Mutating a minibinder against lumazine synthase

The target is 6,7-dimethyl-8-ribityllumazine synthase from Laribacter hongkongensis.

Target sequence: MNPDIVNLESNLNGEGLRIGVVMARFNLPVCEGLRDACLDELLALGVEPTDITFVTVPGALEIPLALQAMAQNEDDSYDALVALGAVIRGETYHFELVSNEAGAALTRVGLDFDIPVANGVLTCDTDEQAEARMAEKGRDCARCAVEMANLQKAFYD

Starting binder sequence: MDELERKFRMSGFKGHVRLYKKYVARGNSPENIELAANAKSEYERAAKKLGLSEEEIQAYINA

Here is the predicted structure of the unmutated complex.
């Protein structure tokens, strides 16, 4: 890399960060796998347990509104938000509708409220694929939330 | 480790033990072997953080 380029390295230090997490209850075993891995990784990155707020909602389509409420909460300020959910392909077009609408709404919350939103809504064709991916996806979301929170702080501080 | 944190780690451990047993029982297809190996890797990660002994892990597998 050209030595004159300013290169901001990724920052995975979670100390001092406040993280909001919303988990859907639909496909609960997969969502619990996402949750367990995500929370464990947040703690491993140095986020204090008391700085994690955890909320559940019925399904993936309910996650964006809950995150929006967290982003607007005057009594508590989050550095990043995490969405955890699972959408498994069915025999109808319902899979694409839920997946696309949830993803679009999560992106909108992040941009509208200027807060990182890690998208942990796992979309898979089968239960087996979801079960195989849920732990890694949960850990990736934790790392994404911490890295993006720190990136945002680097520009706003 | 607080009580809630331990609860999530134990849940993850038990869940991956169940998946391991499920995929072993399905047989030796390349897909099932890989799924079982992934589940085992995950329950071993969780067991290490929980401080479970090899004997305790085996008891959950045998249950």
């Amino acid at each position: 890399m050209n030595p004159d380029i300013v290169n901001l390295e990724s920052n995975l230090n979670g100390e001092g960060l406040r993280i909001g997490v919303v988990m859907a209850r639909f496909n609960l075993p997969v969502c619990e796998g996402l949750r367990d891995a995500c929370l464990d990784e947040l703690l491993a990155l140095g986020v204090e347990p008391t700085d994690i707020t955890f909320v559940t909602v019925p399904g993936a389509l309910e996650i964006p509104l809950a995150l929006q409420a967290m982003a607007q909460n005057e009594d508590d300020s989050y550095d990043a938000l995490v969405a955890l959910g699972a959408v498994i392909r069915g025999e109808t077009y319902h899979f694409e509708l839920v997946s696309n609408e949830a993803g679009a709404a999560l992106t909108r919350v992040g941009l509208d409220f200027d807060i990182p939103v890690a998208n942990g809504v796992l979309t898979c064709d089968t239960d087996e694929q979801a079960e195989a991916r849920m732990a890694e996806k949960g850990r990736d979301c934790a790392r994404c939330a911490v890295e993006m929170a720190n990136l945002q702080k680097a520009f706003y501080d | 480790m607080d009580e809630l944190e331990r609860k999530f780690r134990m849940s993850g451990f038990k869940g991956h033990v169940r998946l391991y047993k499920k995929y072993v029982a399905r047989g030796n297809s390349p897909e099932n072997i890989e799924l079982a190996a992934n589940a085992k890797s995950e329950y071993e990660r969780a067991a290490k953080k929980l401080g479970l002994s090899e004997e305790e892990i085996q008891a959950y597998i045998n249950a």

All structures and changes in binding here are computed predictions, not measurements.

Q: Binder R9, in helix 1, rests against target D40 and forms a salt bridge with it. Quick sanity check on R9K: gain, loss, or wash?

A: A predicted gain, and this mutant becomes the parent sequence. Lysine keeps the positive charge, the packing and the salt bridge, so the contacts do not explain the improvement.

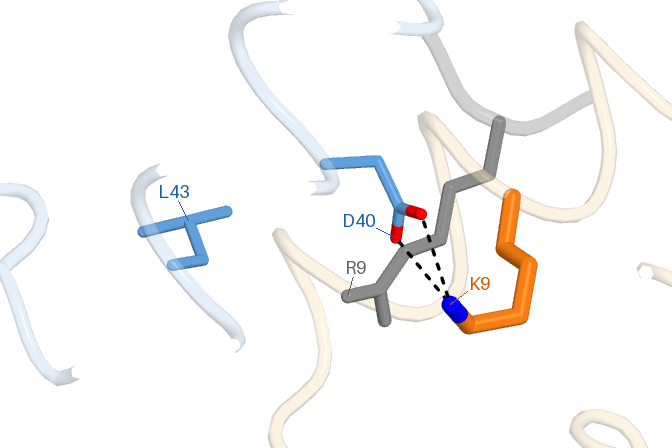
R9K beside target D40 and L43, with the old side chain gray, the new one orange and target residues blue. Each close-up shows one of several predicted models, with close polar atoms joined by dashes; the text follows the consensus of the predictions, so the two can differ.

Q: Binder S11 hydrogen-bonds to target D36, N38 bonds to the backbone of target A132, and R45 lies against the like-charged target R139. Does combining S11Y, N38W and R45N help or hurt?

A: It hurts badly in the prediction, leaving no reliable binding pose, and is dropped. Large rings in place of two small hydrogen-bonding groups may crowd the interface, though no single mutation can be blamed.

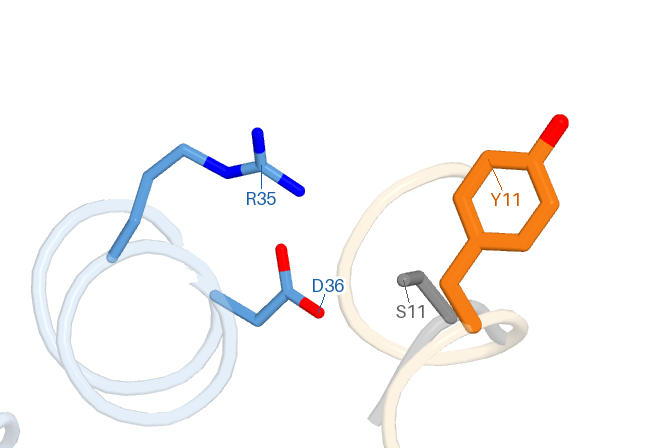
S11Y overlaid on the parent's pose, near target R35 and D36.

Q: Binder F8, in helix 1, lies against target L39 and D40. Should I expect F8M to boost binding?

A: No, expect a steep decline. The binder can no longer be placed with confidence, so F8 stays. Methionine is also hydrophobic, which suggests that the broad, rigid ring matters here.

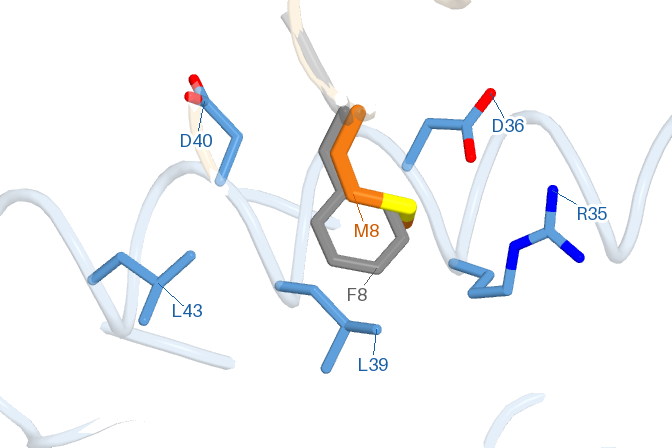
F8M overlaid on the parent's pose, near target D36, L39, D40 and L43.

Q: Binder L19 touches target E131, R26 pairs with target E128, and N38 bonds to target A132. Are L19V, R26K and N38Q together a gain, a loss, or a wash?

A: A large predicted loss, with no dependable pose, so the parent sequence stands. Each mutation keeps the chemical class but changes the reach, which these contacts may not tolerate.

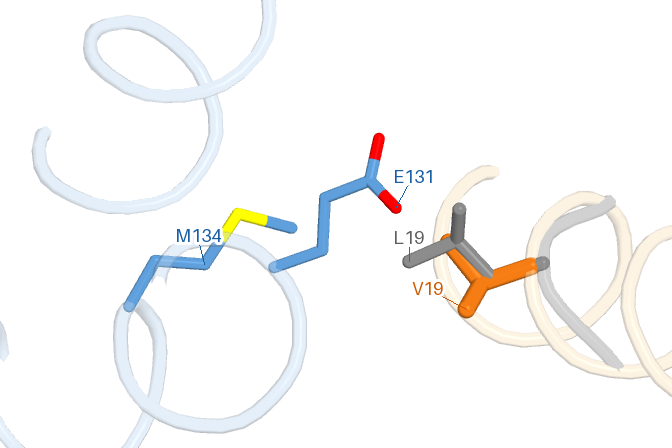
L19V overlaid on the parent's pose, near target E131 and M134.

Q: Binder E5 touches target L43 and sits near the like-charged D40. Binder F8 meets target L39 and D40, L35 meets target E128, and R45 meets target R139. Do E5R, F8E, L35P and R45Y help or hurt?

A: They hurt severely in the model, which finds no convincing pose, and none is kept. Plausibly, glutamate at position 8 is repelled by the target's acids and proline disrupts helix 2.

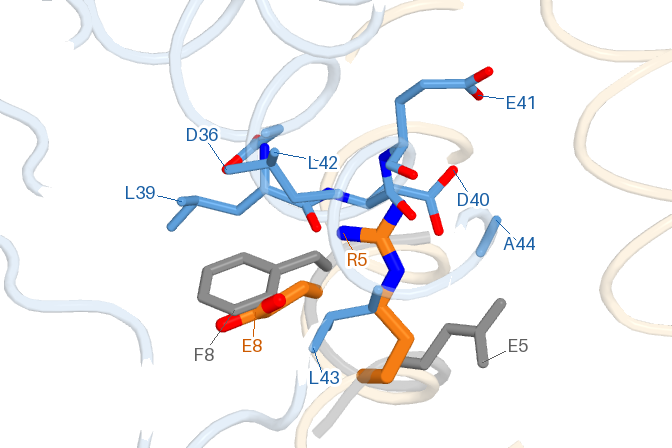
F8E and E5R overlaid on the parent's pose, near target D36, L39, D40 and L43.

Q: Binder L35, in helix 2, leans on target E128. Should I expect L35M to boost binding?

A: No, expect a sharp drop. The pose becomes uncertain, and L35 stays. Branched leucine may fit against the glutamate's carbon atoms better than the more flexible methionine does.

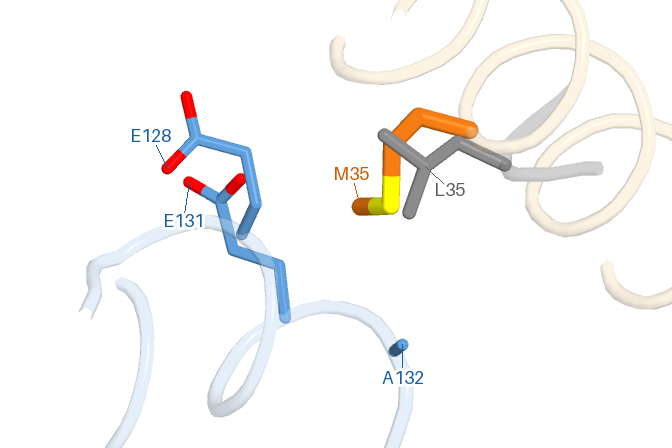
L35M beside target E128, E131 and A132.

Q: Binder Y23 and L35 touch target E128, and Y23 hydrogen-bonds to target E131. Binder E42 touches target A135 and pairs with target R139, which binder R45 also meets. Quick check on Y23R, L35Y, E42W and R45Y: gain, loss, or wash?

A: A heavy predicted loss, without a trustworthy pose, and the mutant is discarded. Removing a salt bridge while adding three bulky rings to helix 2 probably spoils the fit.

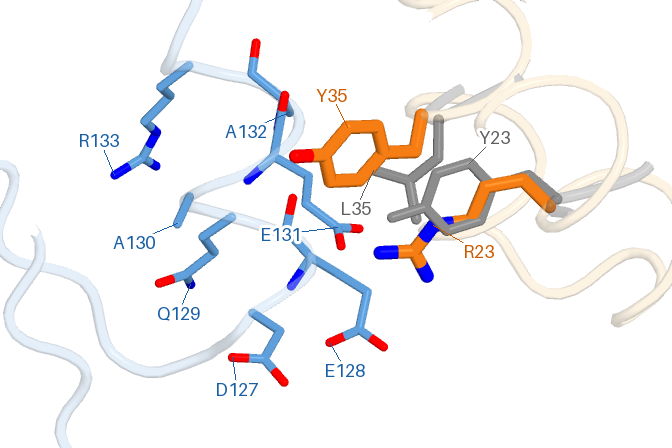
L35Y and Y23R overlaid on the parent's pose, near target E128, E131 and A132.

Q: Binder E5 still sits by target D40 and L43, and N38 still bonds to the backbone of target A132. Does E5Q with N38T help or hurt?

A: It is predicted to help, and both mutations join the parent sequence. Q5 keeps the L43 contact and hydrogen-bonds to D40, while T38 rests against A132 without the backbone bond. Replacing charge repulsion with a hydrogen bond is a likely reason, but neither mutation is tested alone.

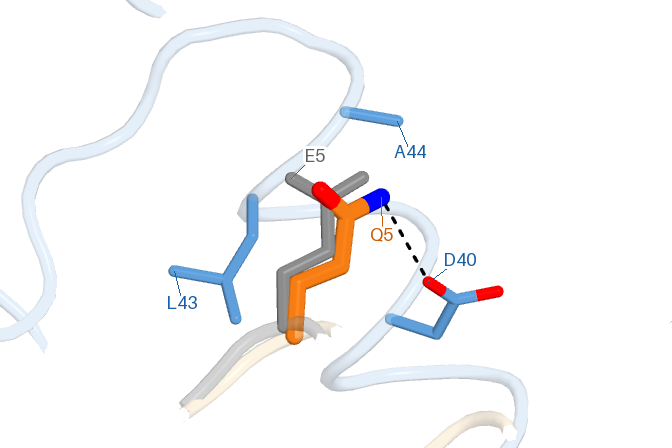
E5Q beside target D40, L43 and A44.

Q: Binder K9 touches target D40 and forms a salt bridge with it. Should I expect K9R to boost binding?

A: Yes, a boost is predicted, and arginine returns to the parent sequence with the same contacts. The opposite swap won earlier, so neither residue is consistently preferred. The new neighbour Q5, which shares D40, might shift the balance, but the contacts do not settle it.

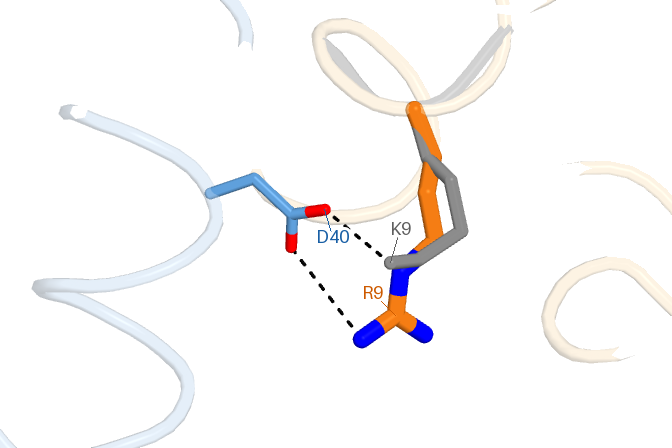
K9R beside target D40.

Q: Binder D2, in a loop at the start of the chain, only grazes target P49. Is D2N a gain, a loss, or a wash?

A: A predicted loss, so the parent sequence is unchanged. Asparagine removes a negative charge but brushes P49 just as lightly, leaving no explanation in the contacts.

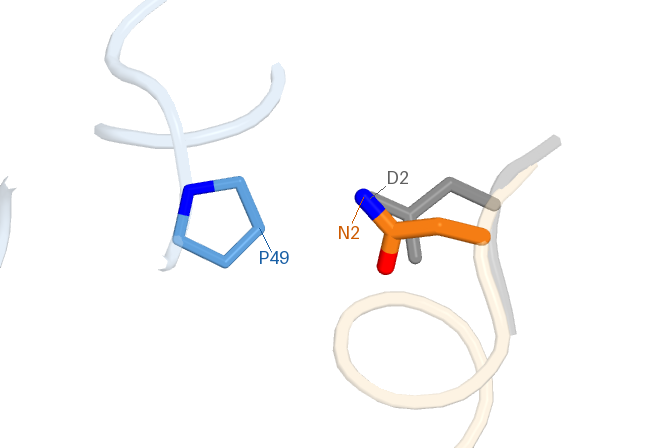
D2N beside target P49.

Q: Binder K40, in helix 2, has no lasting contact with the target. Does K40R help or hurt?

A: Neither, by the prediction, and K40 stays. Arginine does not engage the target either, and keeping the same charge away from the interface presumably changes little.

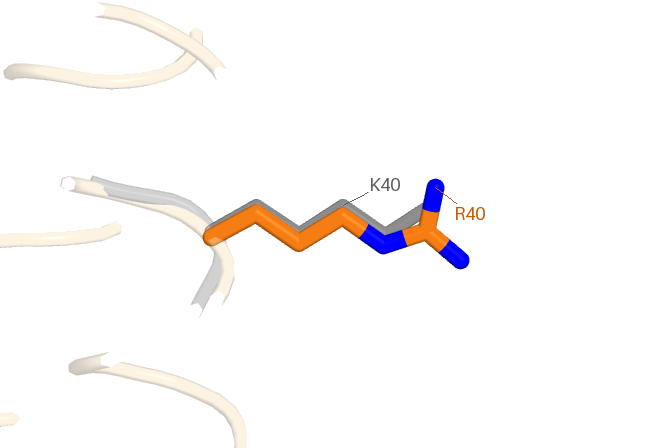
K40R, with no target residue close enough to draw.

Q: Binder L4 lies against target L43 and P49, while Q5 touches L43 and bonds to both the side chain and backbone of target D40. Binder H16 skims target M134 and A135, and L35 meets target E128. Should I expect a boost from L4Q, Q5R, H16R and L35W?

A: No, expect a major decline. No clear pose emerges, and the mutant is dropped. Tryptophan is a reasonable suspect, since even methionine fares poorly at position 35, but the other mutations may contribute.

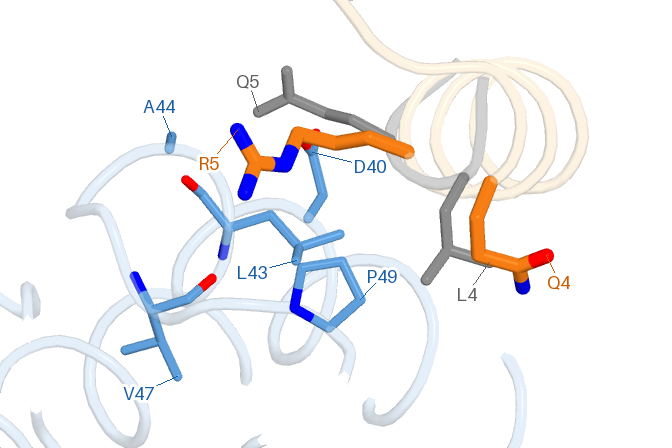
Q5R and L4Q overlaid on the parent's pose, near target D40, L43, A44 and P49.

Q: Binder L4 touches target L43 and P49, whereas G15 in helix 1 and I33 and E44 in helix 2 make no consistent target contact. Quick check on L4A, G15T, I33T and E44R: gain, loss, or wash?

A: A computed gain, and all four are carried forward. A4 keeps only the P49 contact, T15 brushes target M134, and T33 and R44 stay off the target. Replacing glycine might steady helix 1, but the contacts offer no clear cause.

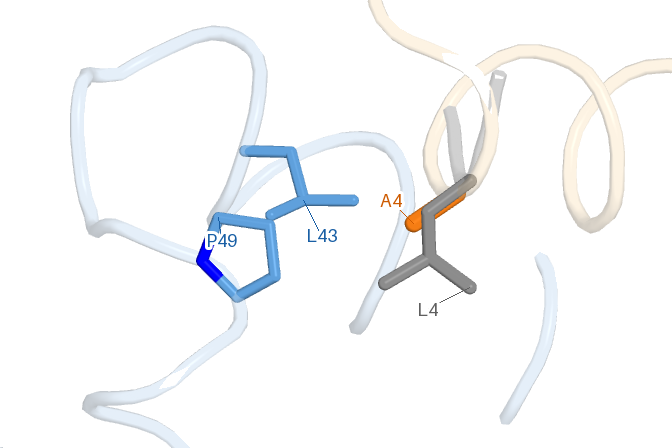
L4A beside target L43 and P49.

Q: Binder F8 now meets target D36, L39 and L43, and R9 pairs with target D40. Binder L19 touches target E131, while Y23 bonds to E131 and touches target E128. Do F8L, R9M, L19F and Y23R help or hurt?

A: They are predicted to hurt greatly, leaving no credible pose, and none is kept. The mutant gives up two interface rings and a salt bridge at once, which probably undermines the grip of helix 1.

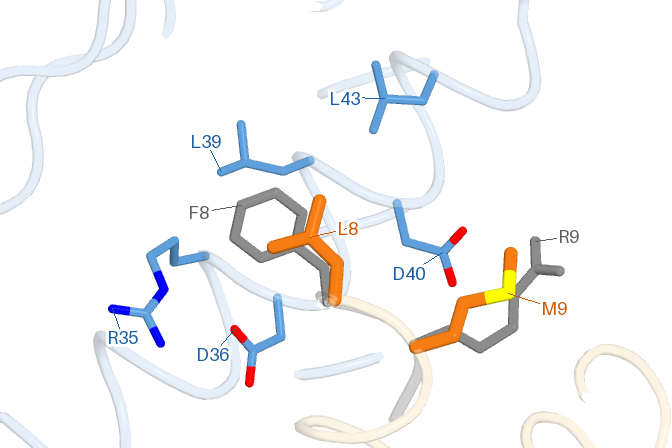
F8L and R9M overlaid on the parent's pose, near target D36, L39, D40 and L43.

Q: Binder N62, in helix 3, makes no persistent target contact. Should I expect N62D to boost binding?

A: No, expect about the same, and N62 stays. Aspartate also lies clear of the target, so its charge is probably too distant to matter.

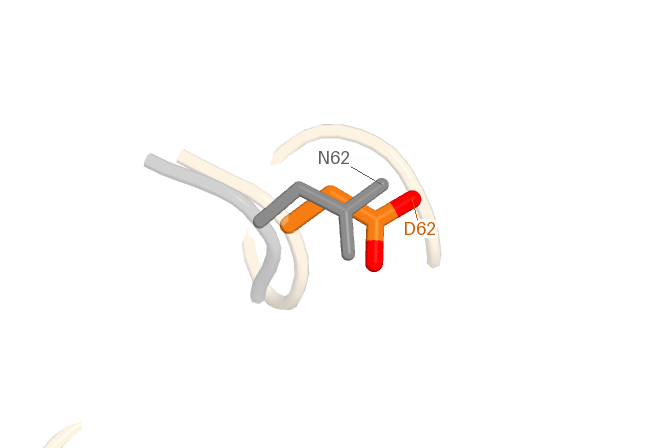
N62D, with no target residue near enough to show.

Q: Binder D2 grazes target P49, while binder K7 and K49 have no stable target partner at this point. Are D2N, K7Y and K49L a gain, a loss, or a wash?

A: A predicted gain, and all three enter the parent sequence. N2 lightly touches target L43 and P49, while Y7 and L49 find no steady partner. Binder Q5 gains contact with target A44 and loses its bond to the backbone of target D40. D2N alone was unfavorable earlier, so the benefit may come from its companions or the changed background.

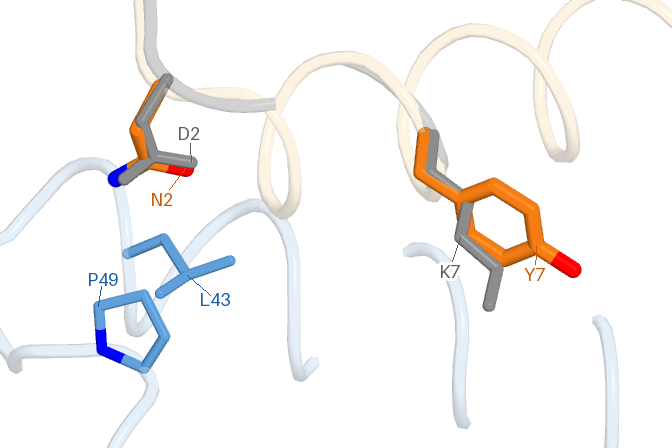
D2N and K7Y with target L43 and P49.

Q: Binder T38, in helix 2, rests against target A132. Does T38I help or hurt?

A: Neither, in the model, so T38 stays. Isoleucine meets A132 too, suggesting that a compact, beta-branched shape matters more here than threonine's hydroxyl.

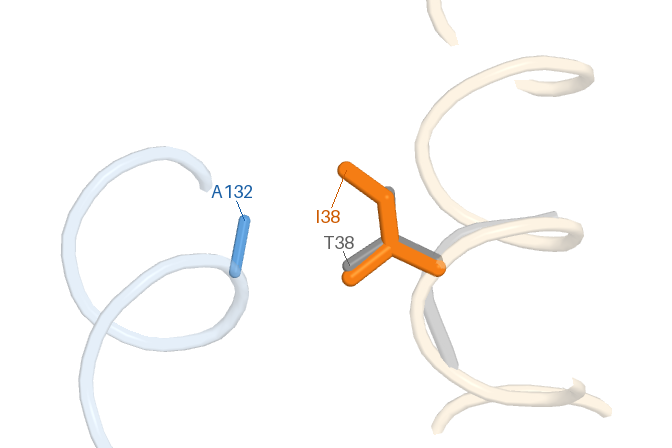
T38I beside target A132.

The best design overall is the parent sequence formed when D2N, K7Y and K49L are added. It also carries L4A, E5Q, G15T, I33T, N38T and E44R, and is predicted to be far better than the start, with a confidently modelled interface.

Final binder sequence: MNEAQRYFRMSGFKTHVRLYKKYVARGNSPENTELAATAKSEYRRAAKLLGLSEEEIQAYINA

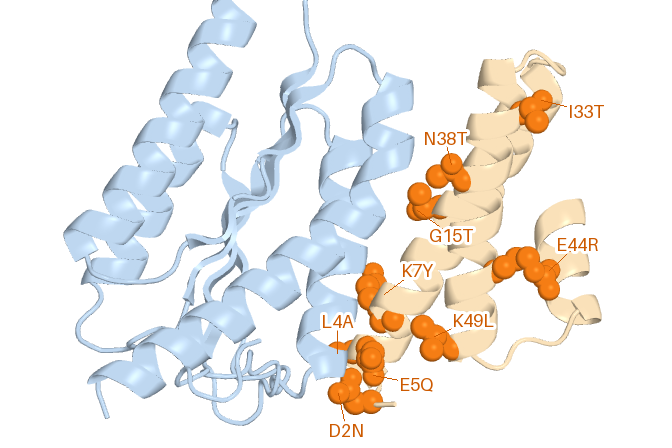
The final complex, with the target pale blue, the binder pale orange and side chains that differ from the start as orange spheres.

The predictions favor a binder that spans two acidic, helical patches of the target. At the first, binder F8 lays an aromatic ring against target D36 and L39, and the small S11 hydrogen-bonds to D36. Target D40 takes a hydrogen bond from neutral Q5 and a salt bridge from a positive residue at binder position 9, where arginine is preferred in the later background. Alanine at binder position 4 is enough to reach target P49.

At the second patch, binder K22 and R26 supply positive charges for target E131 and E128, while binder L19, Y23 and L35 nestle against those glutamates and Y23 adds a hydrogen bond. Binder E42 pairs with target R139, and either threonine or isoleucine at binder position 38 suits target A132.

The clearest predicted warnings are against replacing F8 or L35, where methionine alone is very costly. Every mutant that changes three or more of the firmly contacting residues at once also fares badly, although those combinations do not reveal which individual residues are indispensable.